Student: The target is a bacterial sulfurtransferase of the TusA family: MDVKEDHLLDARGLKCPMPSVKTALALEQLESGGIVKVIIDDPVSRNDLPQWVKGNGHHVLGIEEKDDCVEVYVKKGGG

The starting antibody Fv, numbered sequentially along each chain, is: VH: DVKLVESGGGLVKPGGSLKLSCAASGFTIRKAYMSWVRQTPEKRLEWVAIILDGAGIAYYSDSVKGRFTISRDNAKNTLYLQMSSLKSEDTAMYYCTRSGPTARFGLAMAYWGQGTSVTVSS VL: DIQMTQSPASLSASVGETVTITCRASGNIGNDLAWYQQKQGKSPQLLVYNANNLADGVPSRFSGSGSGTQYSLKINSLQPEDFGSYYCQHLWGSPFTFGGGTKLEIK

Computed backbone of the complex, before any changes:
Amino acid sequence: MDVKEDHLLDARGLKCPMPSVKTALALEQLESGGIVKVIIDDPVSRNDLPQWVKGNGHHVLGIEEKDDCVEVYVKKGGG
Amino acid sequence: DVKLVESGGGLVKPGGSLKLSCAASGFTIRKAYMSWVRQTPEKRLEWVAIILDGAGIAYYSDSVKGRFTISRDNAKNTLYLQMSSLKSEDTAMYYCTRSGPTARFGLAMAYWGQGTSVTVSS
Amino acid sequence: DIQMTQSPASLSASVGETVTITCRASGNIGNDLAWYQQKQGKSPQLLVYNANNLADGVPSRFSGSGSGTQYSLKINSLQPEDFGSYYCQHLWGSPFTFGGGTKLEIK
Repeated sequence: MDVKEDHLLDARGLKCPMPSVKTALALEQLESGGIVKVIIDDPVSRNDLPQWVKGNGHHVLGIEEKDDCVEVYVKKGGG
Repeated sequence: DVKLVESGGGLVKPGGSLKLSCAASGFTIRKAYMSWVRQTPEKRLEWVAIILDGAGIAYYSDSVKGRFTISRDNAKNTLYLQMSSLKSEDTAMYYCTRSGPTARFGLAMAYWGQGTSVTVSS
Repeated sequence: DIQMTQSPASLSASVGETVTITCRASGNIGNDLAWYQQKQGKSPQLLVYNANNLADGVPSRFSGSGSGTQYSLKINSLQPEDFGSYYCQHLWGSPFTFGGGTKLEIK
């Protein structure tokens, strides 16, 4: 991604729904438009985190597959 | 003031179905993490299911997965637990819970209803 | 799944005494641990969240501590209203298992 995140959330080792819960906490600390890079390795969270993000009015800017994890770039919505 | 009121419990035979309700007031249910927790006759607490804020993604304990469905009606501000294929081990007091008011509480269950009793017996 | 081993299962104590209840998690839970109090005939109430933060309105004689897999709830100078049951719960990920409970009785 050619995007600079404002916050890195390393959520590897967390199981559903905790990547979504921790992402919510991280987004609360940012202004609208702020970007969180979320790193997850839980198979269920790979599908569920993007769904939670979109369902809560935020945006998935991109998803990067890595060897052992996935990096999800989340942009905080307007509110 | 946050208030949670469960209803719909009763006596049911094994294999039967029951739908529990939890009427919520003092907050918007769509914006909260809501759970069902049950307490067995032996006084053990068991988490049953959670529904997340927003899109309402749901998660279940293995003991109820495939048999129970957590849902909510945002217009009525009401949480539900549809129970099917009931077993004697499902006998418990069922509590509706809400996690704390901000994300700093994580999922800690800050608000509990009074419970509704479910008895599964032949 | 992470299991919570809570001890003791029951405890007798007098008003004014200090007691400690422990929970051991079968894996690291990152301080995502809550303590609840349940008085006879009532619903559970949150006492402690995130291992060591008191919920609103909880007296300062209660304190939570621990990290990793070992956690404790300490009650200093027991009062009559403190008798009842206590439960820990991890909130690290689904399933959110509770400890087996501790019944605290007046001696």

All structures here are computed, as is every verdict on whether binding strengthens, weakens or holds.

What does H:L107D/L:F96L do?

Tutor: Predicted affinity decreases sharply. In the baseline, H:L107 of CDR-H3 rests against target M18 and V21, and L:F96 of CDR-L3 against P17 (unprefixed residues are the target's). The mutant cannot be placed reliably, but putting a charge on this nonpolar patch and removing a ring could both be costly.

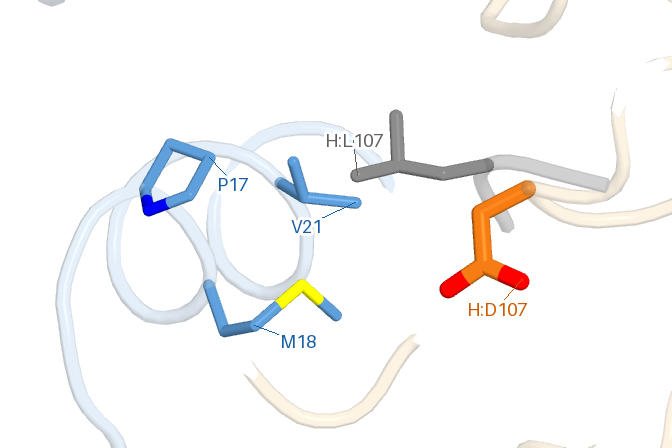
H:L107D laid onto the baseline pose near P17, M18 and V21, with the old side chain gray, the new orange and target residues blue. The close-ups each come from a single predicted structure, whose polar contacts are dashed; the text goes by what most predictions agree on, which may be fewer bonds.

Student: And H:R104N/L:W92D/L:F96Y?

Tutor: Again there is a large decrease in predicted affinity. H:R104 only grazes L25, while L:W92 lies against L14 and L:F96 against P17. No trustworthy complex emerges, so I can only suspect that the added polarity suits those nonpolar partners poorly.

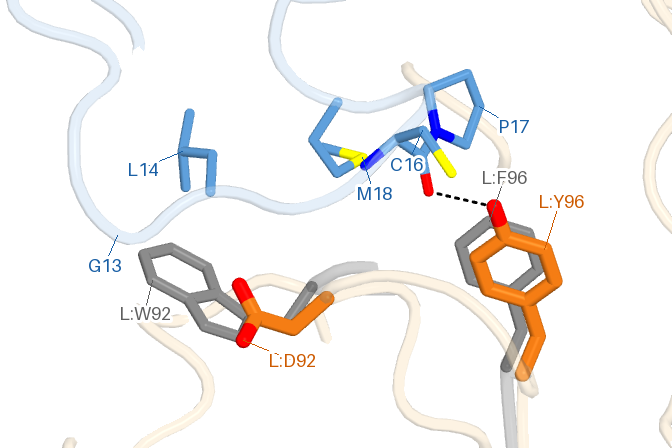
L:W92D/L:F96Y with target G13, L14, C16, P17 and M18.

Student: What about H:Y33D/H:G54T/H:L107S?

Tutor: Predicted affinity decreases steeply. H:Y33 in CDR-H1 and H:L107 both cover V21, and both become small and polar. H:G54 in CDR-H2, which skims G55 and N56, gains a branched side chain. The mutant's placement is uncertain, and any of these could contribute.

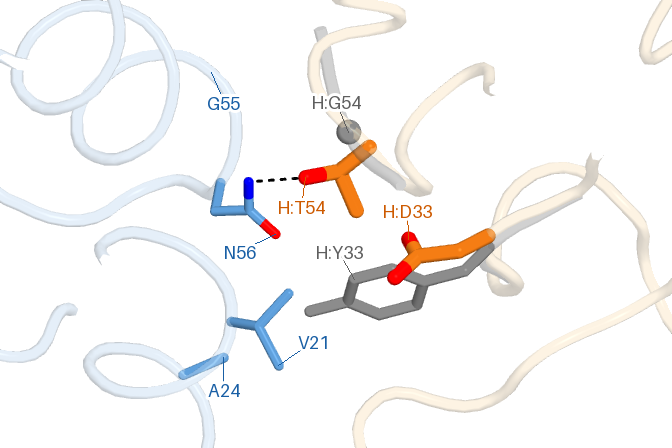
H:G54T/H:Y33D with target V21, A24, G55 and N56.

Student: How does H:L52W/L:G93F fare?

Tutor: It brings a large decrease in predicted affinity. H:L52 sits against P17 and the target's W52, and L:G93 brushes K15, C16 and M18. Large rings may not fit there, though no reliable model of the mutant is available to show it.

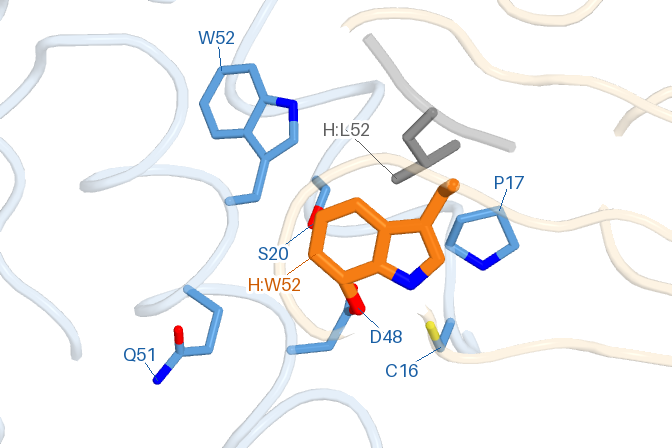
H:L52W with target C16, P17, S20, D48, Q51 and W52.

Student: And H:Y33H/H:D53L?

Tutor: Predicted affinity decreases. The histidine hardly reaches V21. Leucine gives up the aspartate's hydrogen bond to W52, though it leans on that residue and bonds to it through the backbone. H:A55 gains contact with W52 and G55, but H:R30 loses its hydrogen bond to the G55 backbone and H:I57 leaves D48. The rearrangement apparently costs more than it returns.

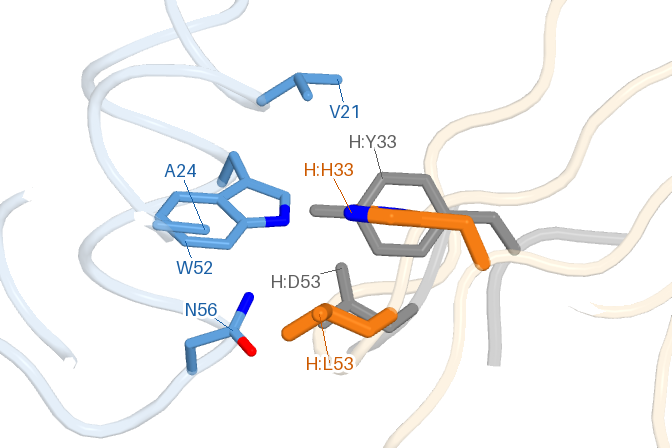
H:D53L/H:Y33H with target V21, A24, W52 and N56.

Student: What happens with H:R30A/L:W92L?

Tutor: Predicted affinity is essentially unchanged. Alanine drops the hydrogen bond to G55, and leucine only skims L14, K15 and M18, where tryptophan lay firmly on L14. Neither original contact seems essential.

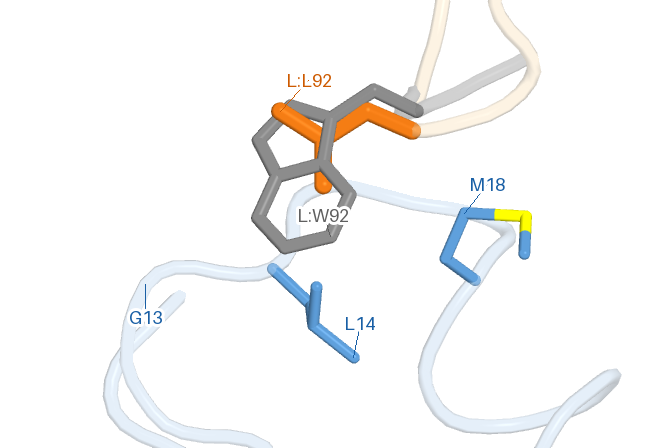
L:W92L with target G13, L14 and M18.

Student: What about H:R30H/H:D53W/H:I57V?

Tutor: Predicted affinity decreases greatly, and the complex cannot be modelled with confidence. Since H:R30 seems dispensable, I suspect the others more: tryptophan puts bulk where H:D53 hydrogen-bonds to W52, and valine shortens a side chain that spans D48, Q51 and W52.

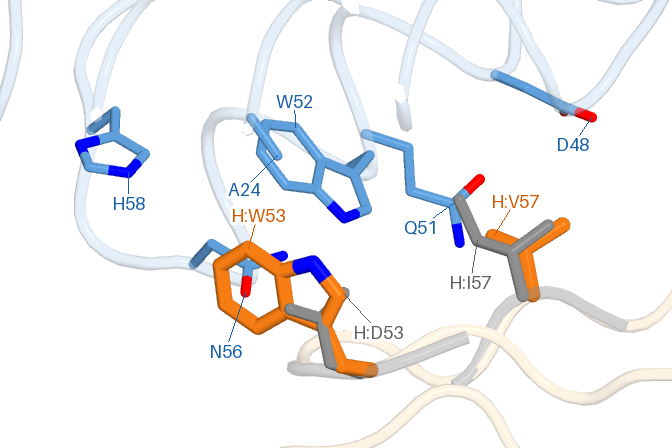
H:I57V/H:D53W laid onto the baseline pose, with target A24, D48, Q51, W52, N56 and H58.

Student: And H:A103L/L:D32E?

Tutor: Predicted affinity increases, and this becomes the baseline. H:A103 in CDR-H3 touches L25 and makes a backbone hydrogen bond to E28. Leucine lacks that bond but spreads across A24, L25 and E28, plausibly burying more of the helix. In CDR-L1, the longer L:E32 keeps the salt bridge to K22. Either mutation could supply the gain.

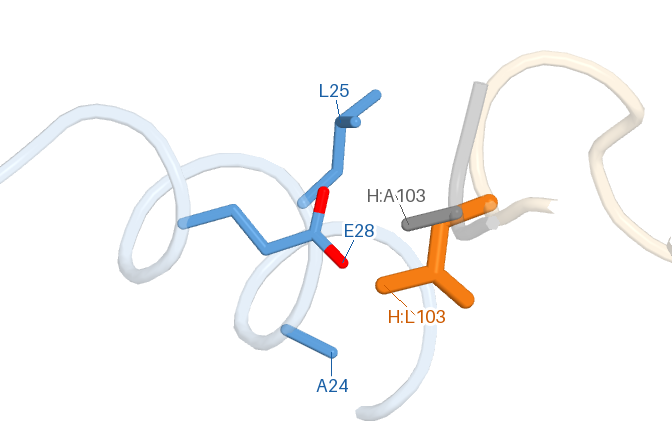
H:A103L with target A24, L25 and E28.

Student: What does H:Y33I/H:D53V do?

Tutor: It causes a large decrease in predicted affinity, leaving no dependable pose. Isoleucine replaces the ring on V21, and valine cannot make the aspartate's side-chain hydrogen bond to W52. Nonpolar residues at H:53 keep appearing in designs predicted to be weaker, although never alone.

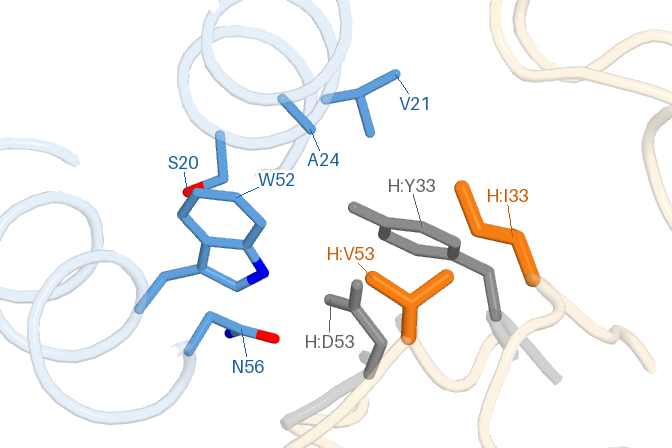
H:D53V/H:Y33I with target S20, V21, A24, W52 and N56.

Student: How about H:I29V/H:G56D?

Tutor: Predicted affinity increases, so both are carried forward. Neither original residue has a lasting contact with the target, and afterwards only H:D56 brushes it, at Q51. However, H:D53 gains backbone hydrogen bonds to W52 and N56, and H:L107 now meets P17. The benefit may be indirect, through the way the loops sit.

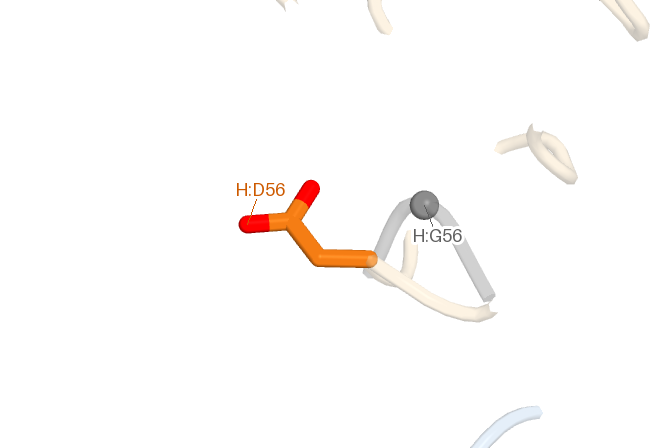
H:G56D, with no target residue close enough to be drawn.

Student: And H:D53N/H:F105M/L:W92N?

Tutor: Predicted affinity increases here too, giving a new baseline. Asparagine, similar in shape to aspartate but neutral, keeps the hydrogen bonds from H:53 to W52 and N56. H:105 makes no persistent contact before or after. L:W92, which now lies against K15, becomes an asparagine that just grazes M18. These contacts do not explain the gain.

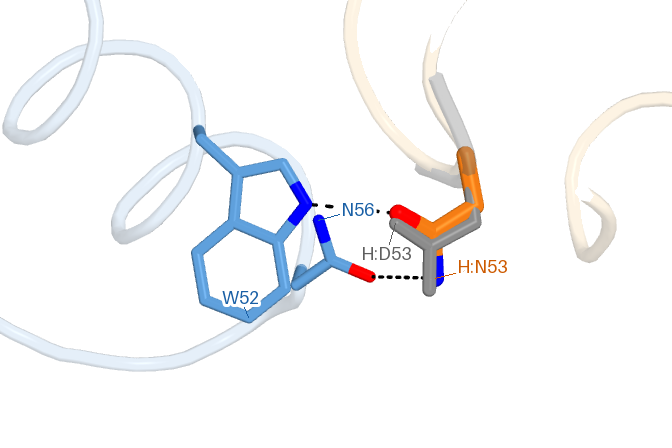
H:D53N with target W52 and N56.

Student: What comes of H:Y33V/H:L103E/L:N92G?

Tutor: Predicted affinity holds about steady, and the baseline stays. Valine loses the tyrosine's contact with V21, and glycine only skims K15 and M18. Glutamate covers A24, L25 and E28 as leucine does, so reach may matter more than hydrophobicity at H:103. The H:Y33 ring also looks replaceable, at least in this combination.

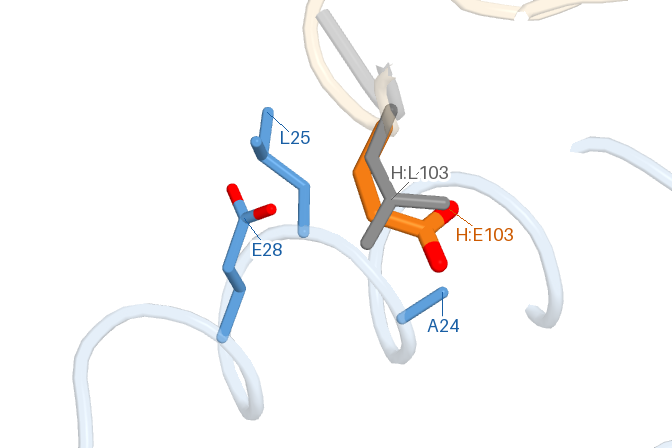
H:L103E with target A24, L25 and E28.

Student: What about H:L52Q/H:G54L?

Tutor: Predicted affinity decreases sharply. Glutamine keeps contact with P17 and W52 and hydrogen-bonds to S20, while the new leucine presses on N56. H:Y33 gains hydrogen bonds to S20 and W52, and H:L107 reaches M18. Yet H:N53 loses its backbone bonds to W52 and N56, and H:R30 its bond to G55. The new contacts seem not to make up for a disturbed CDR-H2.

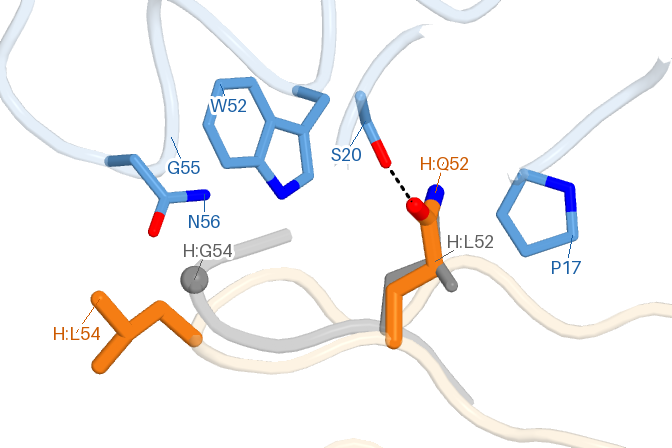
H:L52Q/H:G54L with target P17, S20, W52, G55 and N56.

Student: And L:L91F/L:N92L?

Tutor: The result is a decrease in predicted affinity. Both positions merely brush M18 before and after, with L:L92 also skimming G13, L14 and K15. L:E32 loses a contact it has with M18, while H:L107 gains one. Leucine at L:92 was tolerated earlier, so the added ring may be responsible, but the contacts leave this open.

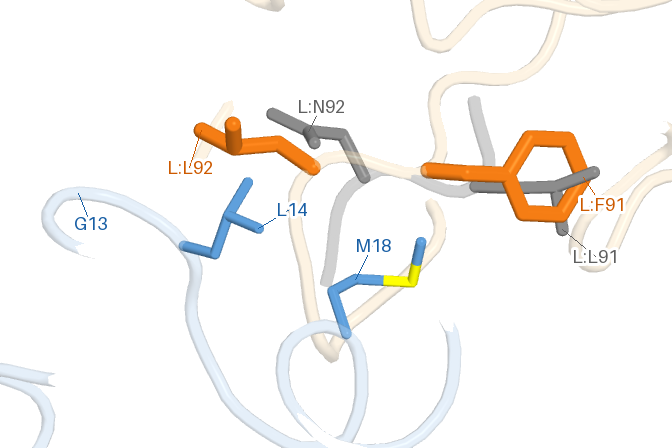
L:N92L/L:L91F with target G13, L14 and M18.

Student: What does H:Y59F/L:F96V do?

Tutor: Predicted affinity decreases by a wide margin. H:Y59 in CDR-H2 lies against C16 and P17 and hydrogen-bonds to D48. Phenylalanine, lacking the hydroxyl, loses that bond and touches C16 and V44 instead. L:V96 no longer reaches P17. The proline thus loses both aromatic partners, a likely cost alongside the missing bond.

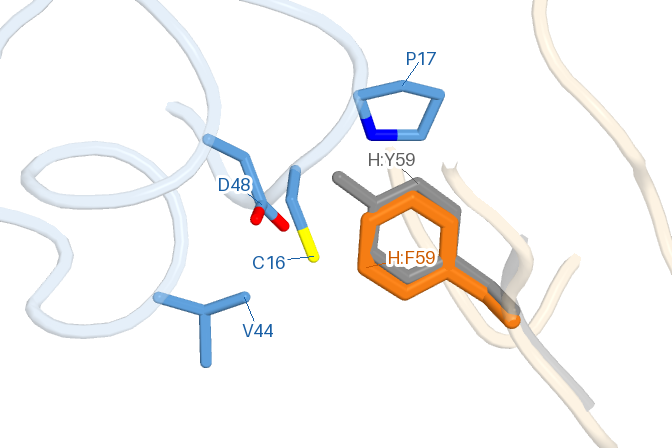
H:Y59F with target C16, P17, V44 and D48.

Student: How does H:G54S/L:L91V/L:F96W fare?

Tutor: There is a large decrease in predicted affinity. Serine touches and hydrogen-bonds to N56, valine grazes M18 as leucine does, and tryptophan still meets P17. But H:N53 again loses its backbone bond to W52. Glycine allows backbone shapes that other residues resist, and the loop may need one, though the light-chain mutations could matter too.

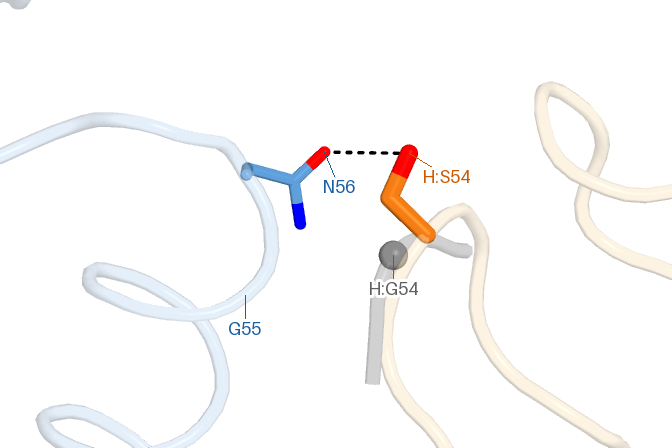
H:G54S with target G55 and N56.

Student: And H:R30I/H:G54T?

Tutor: Predicted affinity decreases heavily. Isoleucine gives up the bond to G55, and threonine makes one to N56. H:Y59 closes on D48, H:L107 meets M18, and L:N92 gains a backbone bond to K15. However, L:E32 leaves M18 and the H:N53 backbone bond to W52 disappears again. As H:R30A was tolerated, replacing the glycine is the likelier cause.

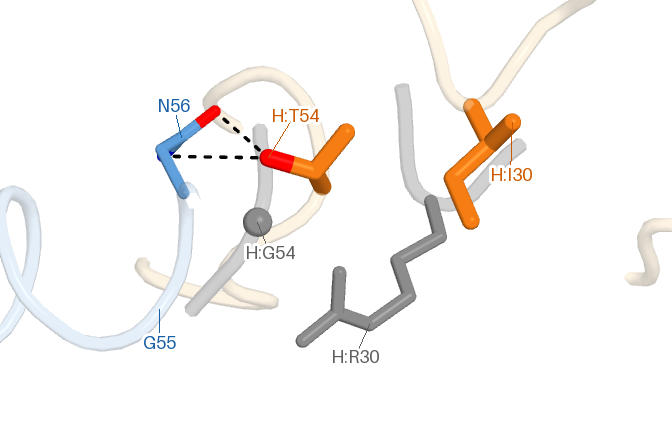
H:G54T/H:R30I with target G55 and N56.

Student: What about H:G54Y/H:L107E?

Tutor: Predicted affinity decreases greatly. Tyrosine leans on N56, while the H:R30 bond to G55 and the H:N53 backbone bond to W52 both vanish. Glutamate touches M18 and V21 where leucine covers P17 and V21, placing a charge on nonpolar surface. Both mutations are plausible liabilities.

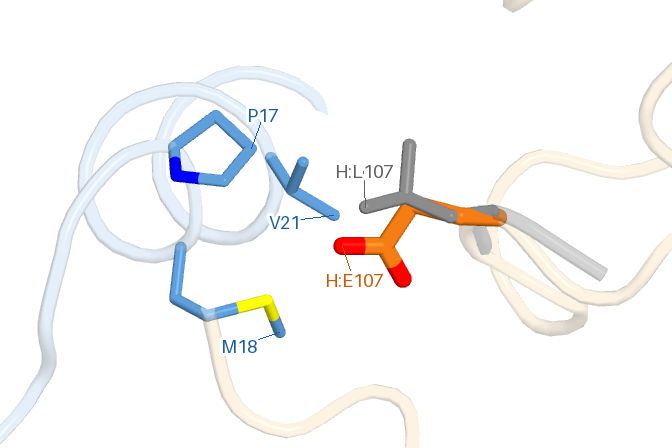
H:L107E with target P17, M18 and V21.

Student: Which design comes out best overall?

Tutor: The one carrying H:I29V/H:D53N/H:G56D/H:A103L/H:F105M/L:D32E/L:W92N. Its predicted affinity is far above that of the start, and its interface is modelled with confidence. Its sequence is: VH: DVKLVESGGGLVKPGGSLKLSCAASGFTVRKAYMSWVRQTPEKRLEWVAIILNGADIAYYSDSVKGRFTISRDNAKNTLYLQMSSLKSEDTAMYYCTRSGPTLRMGLAMAYWGQGTSVTVSS VL: DIQMTQSPASLSASVGETVTITCRASGNIGNELAWYQQKQGKSPQLLVYNANNLADGVPSRFSGSGSGTQYSLKINSLQPEDFGSYYCQHLNGSPFTFGGGTKLEIK

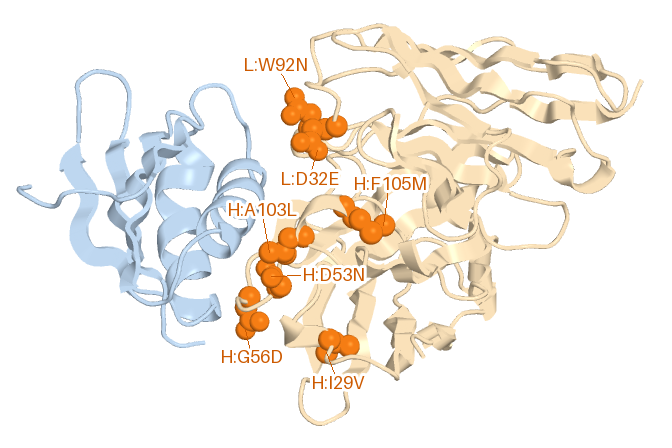
The whole final complex, with the target pale blue, the binder pale orange and side chains that differ from the start as orange spheres.

Student: What does this target want from a binder?

Tutor: The predictions favor a snug nonpolar cover over P17 and V21, although mutations always came in groups, so each preference is an inference. That means leucine at H:52 and H:107, phenylalanine at L:96, and tyrosine at H:59, whose hydroxyl also bonds to D48.

Along the helix bearing W52, they favor a small hydrogen-bonding residue at H:53, glycine at H:54, and isoleucine at H:57 across D48, Q51 and W52. Elsewhere they favor a side chain at H:103 long enough to span A24, L25 and E28, an acid at L:32 facing K22, and the backbone bond between L:S94 and C16. H:30, H:33 and L:92 each accept some substitutions.

They argue against polar or charged residues at H:107, nonpolar ones at H:53, extra bulk at H:52 and replacing L:F96. They also disfavor any side chain tried at H:54, even one that adds a hydrogen bond to the target.